# A minibinder against a Klebsiella pneumoniae TetR/AcrR family transcriptional regulator

Target sequence: MARPTLHDKSETLGRAIHVFWRKGFSNTSIKDLEMALDMRPGSIYASFDSKAGLFTQALSVYATHQADKTRSVIQAQQNPLDGLLTLLCCFAQEKPDGQPSYACFLVKSLLEMENDEGEMKNLIRQHLLTMESIFGEYFQ

Starting binder sequence: MTEEEILRRVEEIVREYKDDPEERARKLVEIVKEFEGSDNGRLASRLVLRAAMSGDYVKELLEQ

Folding the sequences together gives this model.
Amino acid sequence: MARPTLHDKSETLGRAIHVFWRKGFSNTSIKDLEMALDMRPGSIYASFDSKAGLFTQALSVYATHQADKTRSVIQAQQNPLDGLLTLLCCFAQEKPDGQPSYACFLVKSLLEMENDEGEMKNLIRQHLLTMESIFGEYFQ
Amino acid sequence: MTEEEILRRVEEIVREYKDDPEERARKLVEIVKEFEGSDNGRLASRLVLRAAMSGDYVKELLEQ
């Protein structure tokens, strides 16, 4: 099988989001990913370079989808505050199955990287700032 | 009102309404409405979003 196409990669990243959100980056093994993605490790590395690469791309896809959702929900309402209410209720309902507590994938990942001063923590922080800026845009 | 005060109010609402997400959302929107049309309104909306995204970990995130 050739490397995944763009369509297949999007579905694969969605599955990666789910497993990383539930288990966290550190607690997700390559075997966990092999099973969740239905991909052999060699194919995972060929497509995403590393577990960290896969995680980084999963975070970016999640952040993009959440930003698009936020804009769409707010723009559908005549009153931006009604859009905000809808969003807050949506976030309250979003969590992976079996999670003992819930935070969005970005926040959970940021807290896991709390003691990491590396590029990954900074990437996650930038995604969160982007999400927060979208909100600020609509409530000026 | 300072950023610190807005954060404290947000944290209290999240904690107090932990098991009532719809009322929690309404209370958080009230904070944003209170400051509508000001720089504190943008700050409040950003902090409210951060709290909504944080779930049970809002205290940990807000303390950072």

The site on this regulator was mostly helical and largely hydrophobic. In the starting model, helix 2 of the 64-residue binder lay across target L81, L84, L85 and L88. Helix 3 met the aromatic rings of target F91, F135 and F139, and its R50 formed a salt bridge with target E132. The binder's following loop and helix 4 reached target S101, A103, V107 and L111.

All structures and binding outcomes here came from computational predictions, and none was measured. Each change was made to the working design, meaning the best binder up to that point, which at first was the starting sequence.

## Helix 2 and the edges of the interface

The first design carried A25H, at a helix 2 alanine that rested against target L88. It scored far below the starting binder and was dropped. The variant could not be placed on the target with confidence, so there were no contacts to compare. Alanine's lone methyl group lets helices approach closely, and a bulky, polar imidazole ring probably did not fit against the leucine.

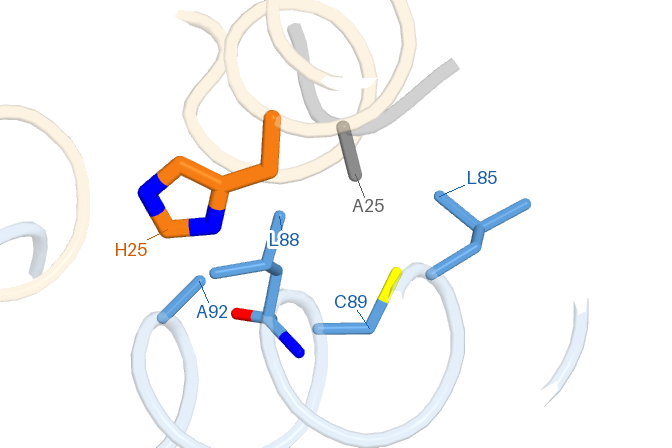
A25H is shown with the old side chain in gray, the new one in orange, and target L85, L88, C89 and A92 in blue. These views use one predicted model apiece and draw its polar contacts as dashes; the discussion ignores those that don't recur across predictions.

Q64H replaced the binder's C-terminal glutamine, which touched target E114 and formed a hydrogen bond with it. Predicted binding was essentially unchanged, and the glutamine stayed. The histidine made no consistent contact, while binder R26 gained one with target L85 and binder A52 with target L88. An exposed hydrogen bond at a flexible chain end competes with water, so this one may have been worth little, or the new contacts may have offset its loss.

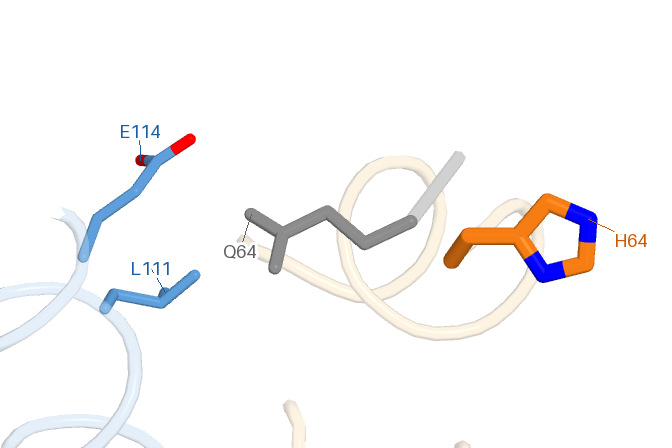
Q64H is shown with target L111 and E114.

R24M changed a helix 2 arginine that only grazed target A92. The predicted effect was negative, and the change was set aside. The methionine just brushed target Y102. Binder P21 picked up target Q93, but binder V32 lost target L81 and binder A52 lost target F91. The new hydrophobic side chain apparently found little to bury itself against, while packing loosened elsewhere.

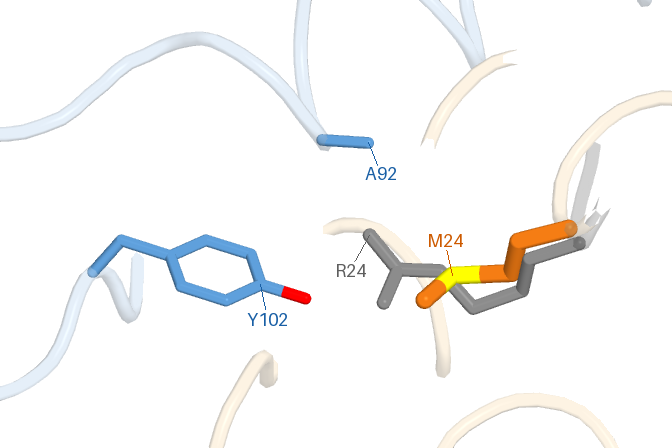
R24M appears with target A92 and Y102.

In the loop between helices 2 and 3, G37S added a side chain at a position with no regular target contact. This design scored below the working design and was not kept. The serine did not engage the target either. Binder A52 gained target L88, but binder R42 and S45 parted from target G136 and F139, respectively. Glycine allows backbone angles that are costly for other residues, so serine may have strained the turn and shifted the start of helix 3.

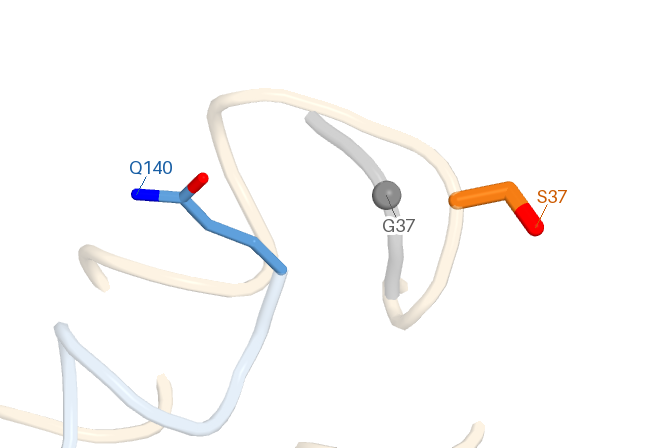
G37S is drawn with target Q140.

## The central helices and their adjoining loops

D56R reversed the charge of a binder loop residue that sat against target S101. Predicted binding was much weaker, and the aspartate was retained. No reliable bound arrangement emerged. Short aspartate side chains often steady turns by bonding to nearby backbone, and a long, positive arginine may have upset that geometry, although the original contact alone did not explain so large an effect.

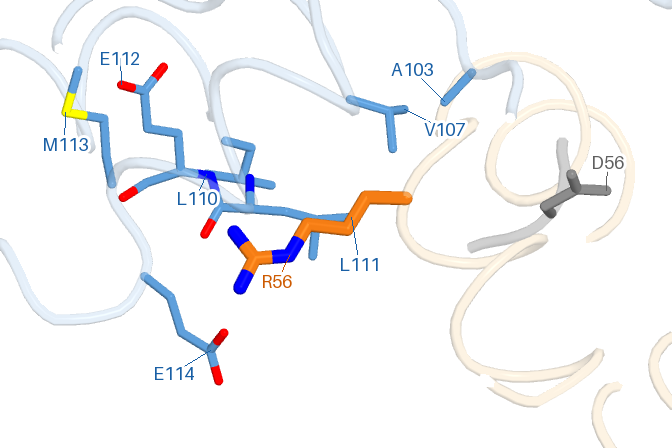
D56R is laid onto the working design's pose, with target A103, V107, L110, L111 and E114 among the residues drawn.

Next came L28I, at a helix 2 leucine that leaned on target L88. The change was computed to be strongly unfavorable and was discarded. The modelling gave no dependable position for this binder on the target. Isoleucine has the same atoms as leucine but branches closer to the backbone, which makes it stiffer within a helix. This contact seemed to depend on shape as well as hydrophobicity.

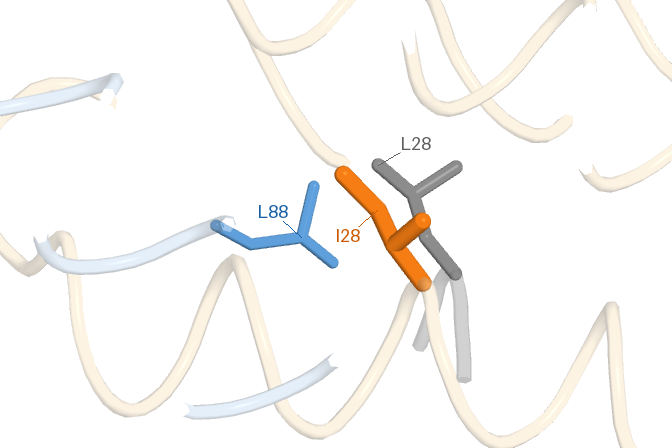
L28I is shown beside target L88.

L49D put a carboxylate in the middle of helix 3, where leucine had touched target F91, E132 and F135. The design scored far below the working design, so leucine remained. Its placement on the target was uncertain. Aspartate would probably have had to shed water beside two aromatic rings while also facing the like charge of target E132.

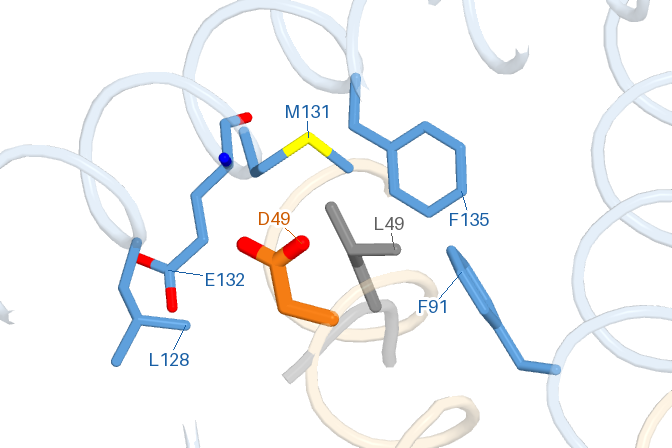
L49D is overlaid on the working design's pose among target F91, L128, M131, E132 and F135.

With A25I, the binder alanine next to target L88 became a branched hydrophobic residue. The predicted effect was strongly negative, and the starting sequence remained the working design. The complex could not be modelled with confidence. Since polar histidine and nonpolar isoleucine fared alike here, lack of room was the simplest inference.

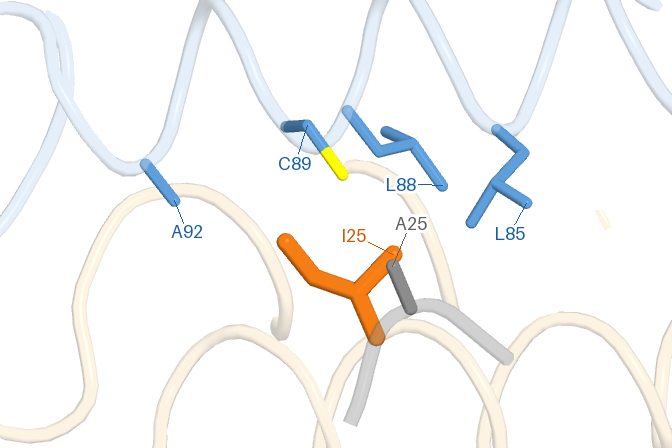
A25I appears with target L85, L88, C89 and A92.

## Helix 3 and the aromatic patch

N40M replaced an asparagine at the start of helix 3 that had no persistent contact with the target. Predicted binding was much stronger, and this became the working design. The methionine made no persistent contact either, but the interface rearranged. Binder E36 gained target F139 as binder S45 lost it, binder L49 traded target F91 and F135 for L84, and binder M53 added target E132.

The benefit therefore looked indirect. Methionine favors a helical backbone more than asparagine does, and it may have steadied helix 3 or altered its seating within the binder. The contacts did not establish the cause.

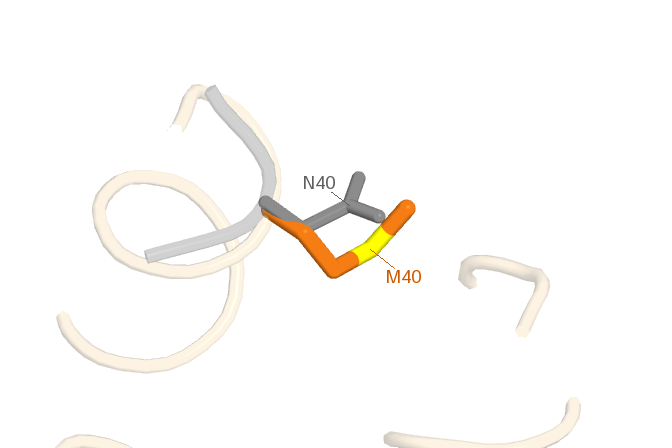
N40M is shown with no target residue near enough to be drawn.

S45N, made on the N40M background, enlarged a helix 3 serine that now lay against target F135. It was computed to be highly unfavorable and was not carried forward. The asparagine kept that contact and added a hydrogen bond to the backbone of target F139, while binder R26 gained target L85 and binder M53 gained target V107. However, binder E36, R42 and L49 lost target F139, Q140 and L84, respectively. The larger side chain probably displaced the helix, at a cost that a new hydrogen bond could not repay.

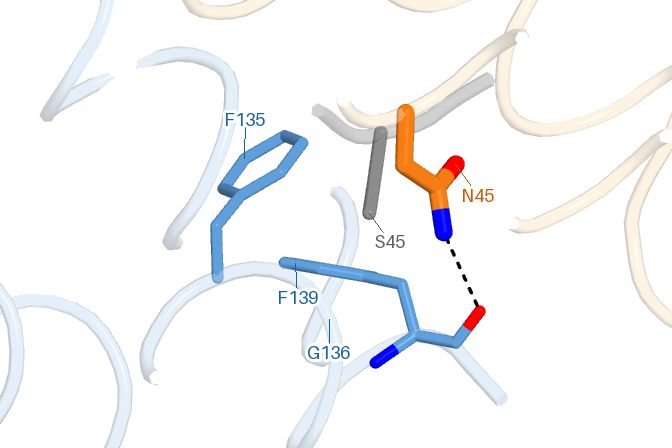
S45N is drawn with target F135, G136 and F139.

L49S shortened the binder leucine that now spanned target L84 and E132. The result scored far below the working design and was dropped. No trustworthy model of the complex was obtained. Serine is uncharged, so repulsion from target E132 could not account for both this result and L49D. Loss of leucine's hydrophobic bulk was the likelier common cause.

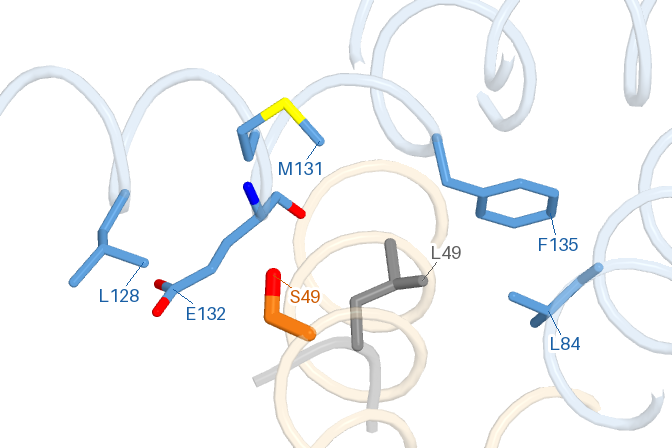
L49S is placed on the working design's pose with target L84, L128, M131, E132 and F135.

## Around target V107 and the outer rim

On helix 4, L61M changed a leucine in contact with target V107 and L111. The predicted effect was positive, and the working design became N40M+L61M. The methionine held both contacts and also reached target L110, although binder R42 lost target Q140. A longer, unbranched and flexible side chain plausibly covered more of this hydrophobic patch without forcing the helix to move.

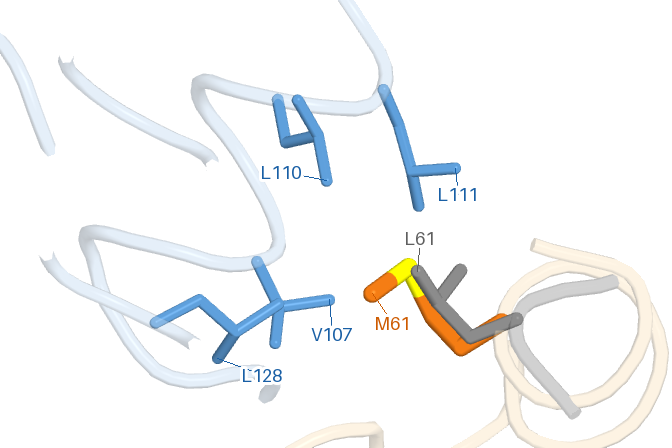
L61M is shown with target V107, L110, L111 and L128.

S54G removed the side chain of a serine at the end of helix 3 that lightly touched target A103 and V107. Predicted binding was far weaker, so the serine stayed. The glycine had only glancing contact with those residues and target Y102. Further away, binder S45 returned to target F139, and binder L49 went from target L84 back to F91 and F135. Binder E36 also lost target F139, and binder M53 lost target M131. Glycine tends to loosen helices, and here it may have undone the seating that came with N40M.

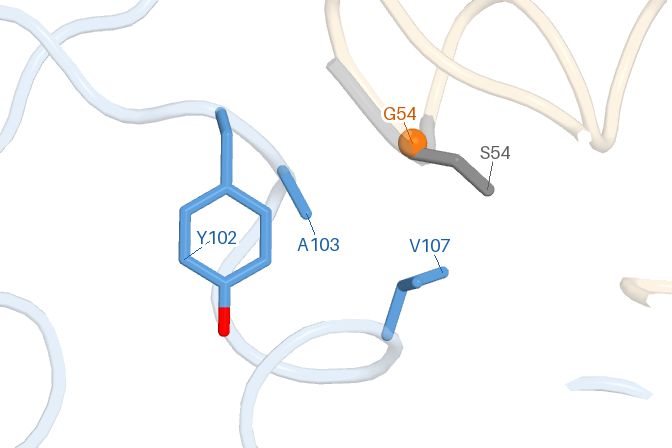
S54G appears with target Y102, A103 and V107.

K18E swapped a positive charge for a negative one in the loop before helix 2, where the lysine had no lasting target contact. The design scored about level with the working design and was not adopted. The glutamate likewise stayed free of the target, while binder V32 gained target F135 and binder Y57 gained target S101. The position probably faced solvent, where either charge could be accommodated.

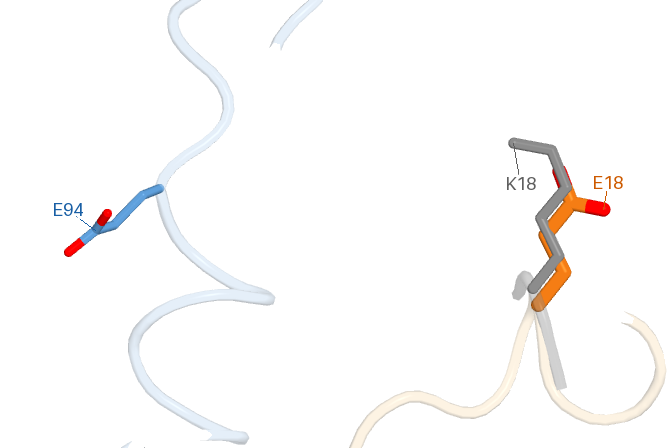
K18E is drawn with target E94.

## The middle of helix 3

S45N was then made on N40M+L61M, in which the serine still rested on target F135. The predicted effect was strongly negative, and the change was left out. The asparagine touched target F135, this time without the backbone hydrogen bond. Binder L49 moved from target L84 to F91 and F135, binder E36 lost target F139, and target L88 exchanged binder V48 for A52. The same outcome on two backgrounds supported the idea that asparagine was too large for this spot.

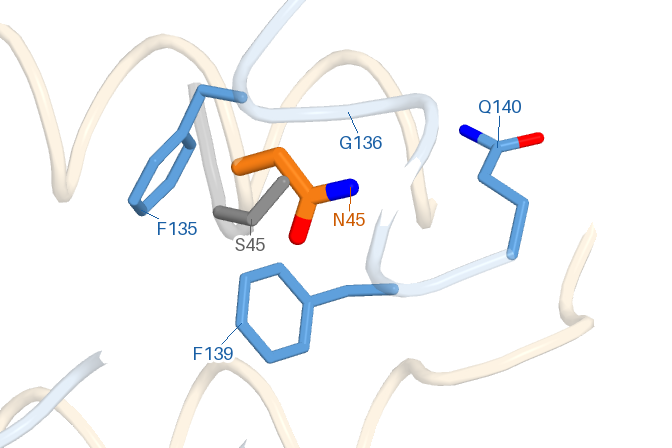
S45N is shown with target F135, G136, F139 and Q140.

L49S was also made on N40M+L61M, removing the leucine that met target L84 and E132. It was computed to be very unfavorable and was not kept. Once again, the binder had no well-defined position on the target. The added reach of binder M61 apparently could not make up for a hydrophobic gap at the center of the interface.

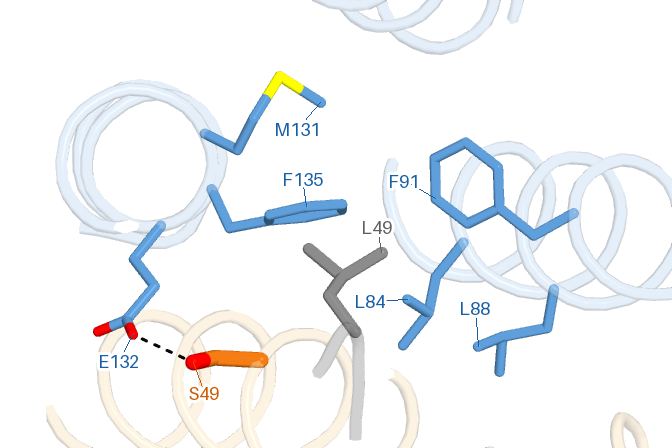
L49S is superimposed on the working design's pose with target L84, L88, F91, M131, E132 and F135.

## The interface as a whole

The best design overall was N40M+L61M, whose predicted binding was much stronger than that of the starting binder. Its interface was modelled with confidence.

Final binder sequence: MTEEEILRRVEEIVREYKDDPEERARKLVEIVKEFEGSDMGRLASRLVLRAAMSGDYVKEMLEQ

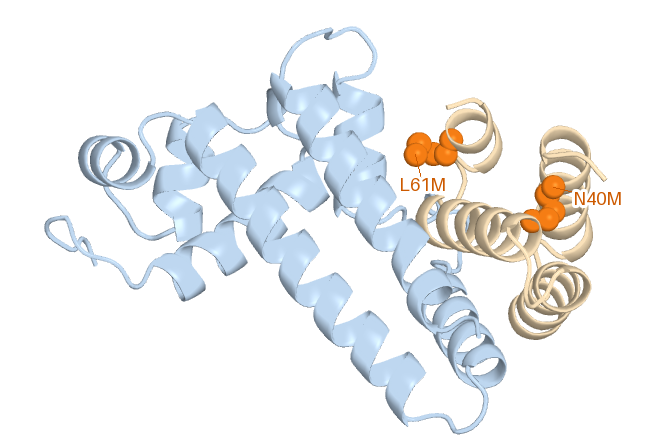
The whole final complex is shown with the target in pale blue, the binder in pale orange, and the side chains changed by N40M+L61M as orange spheres.

The predictions favored a closely fitted hydrophobic face. Binder A25, L28, V29, V32 and V48 covered the strip formed by target L81, L84, L85 and L88, and binder L49 bridged target L84 and E132. Binder M53 lay among target F91, L128 and M131 and made a backbone-to-backbone hydrogen bond with target C104. Binder R50 paired with target E132, and binder Y57 met target A103 and L111. Of these binder positions, only 25, 28 and 49 were varied, so the roles of the others rested on modelled contacts alone.

Among the binder side chains tried, the predictions preferred small ones at 25 (alanine) and 45 (serine), leucine at 28 and 49, and methionine at 61 to span target V107, L110 and L111. They also favored M40, G37, S54, R24 and D56, which may have helped shape the binder despite having limited or no target contact. The changes at 18 and 64 made little difference. The predictions argued against extra bulk or altered branching where the helices met closely, small polar or acidic residues at 49, glycine at 54, and charge reversal at 56.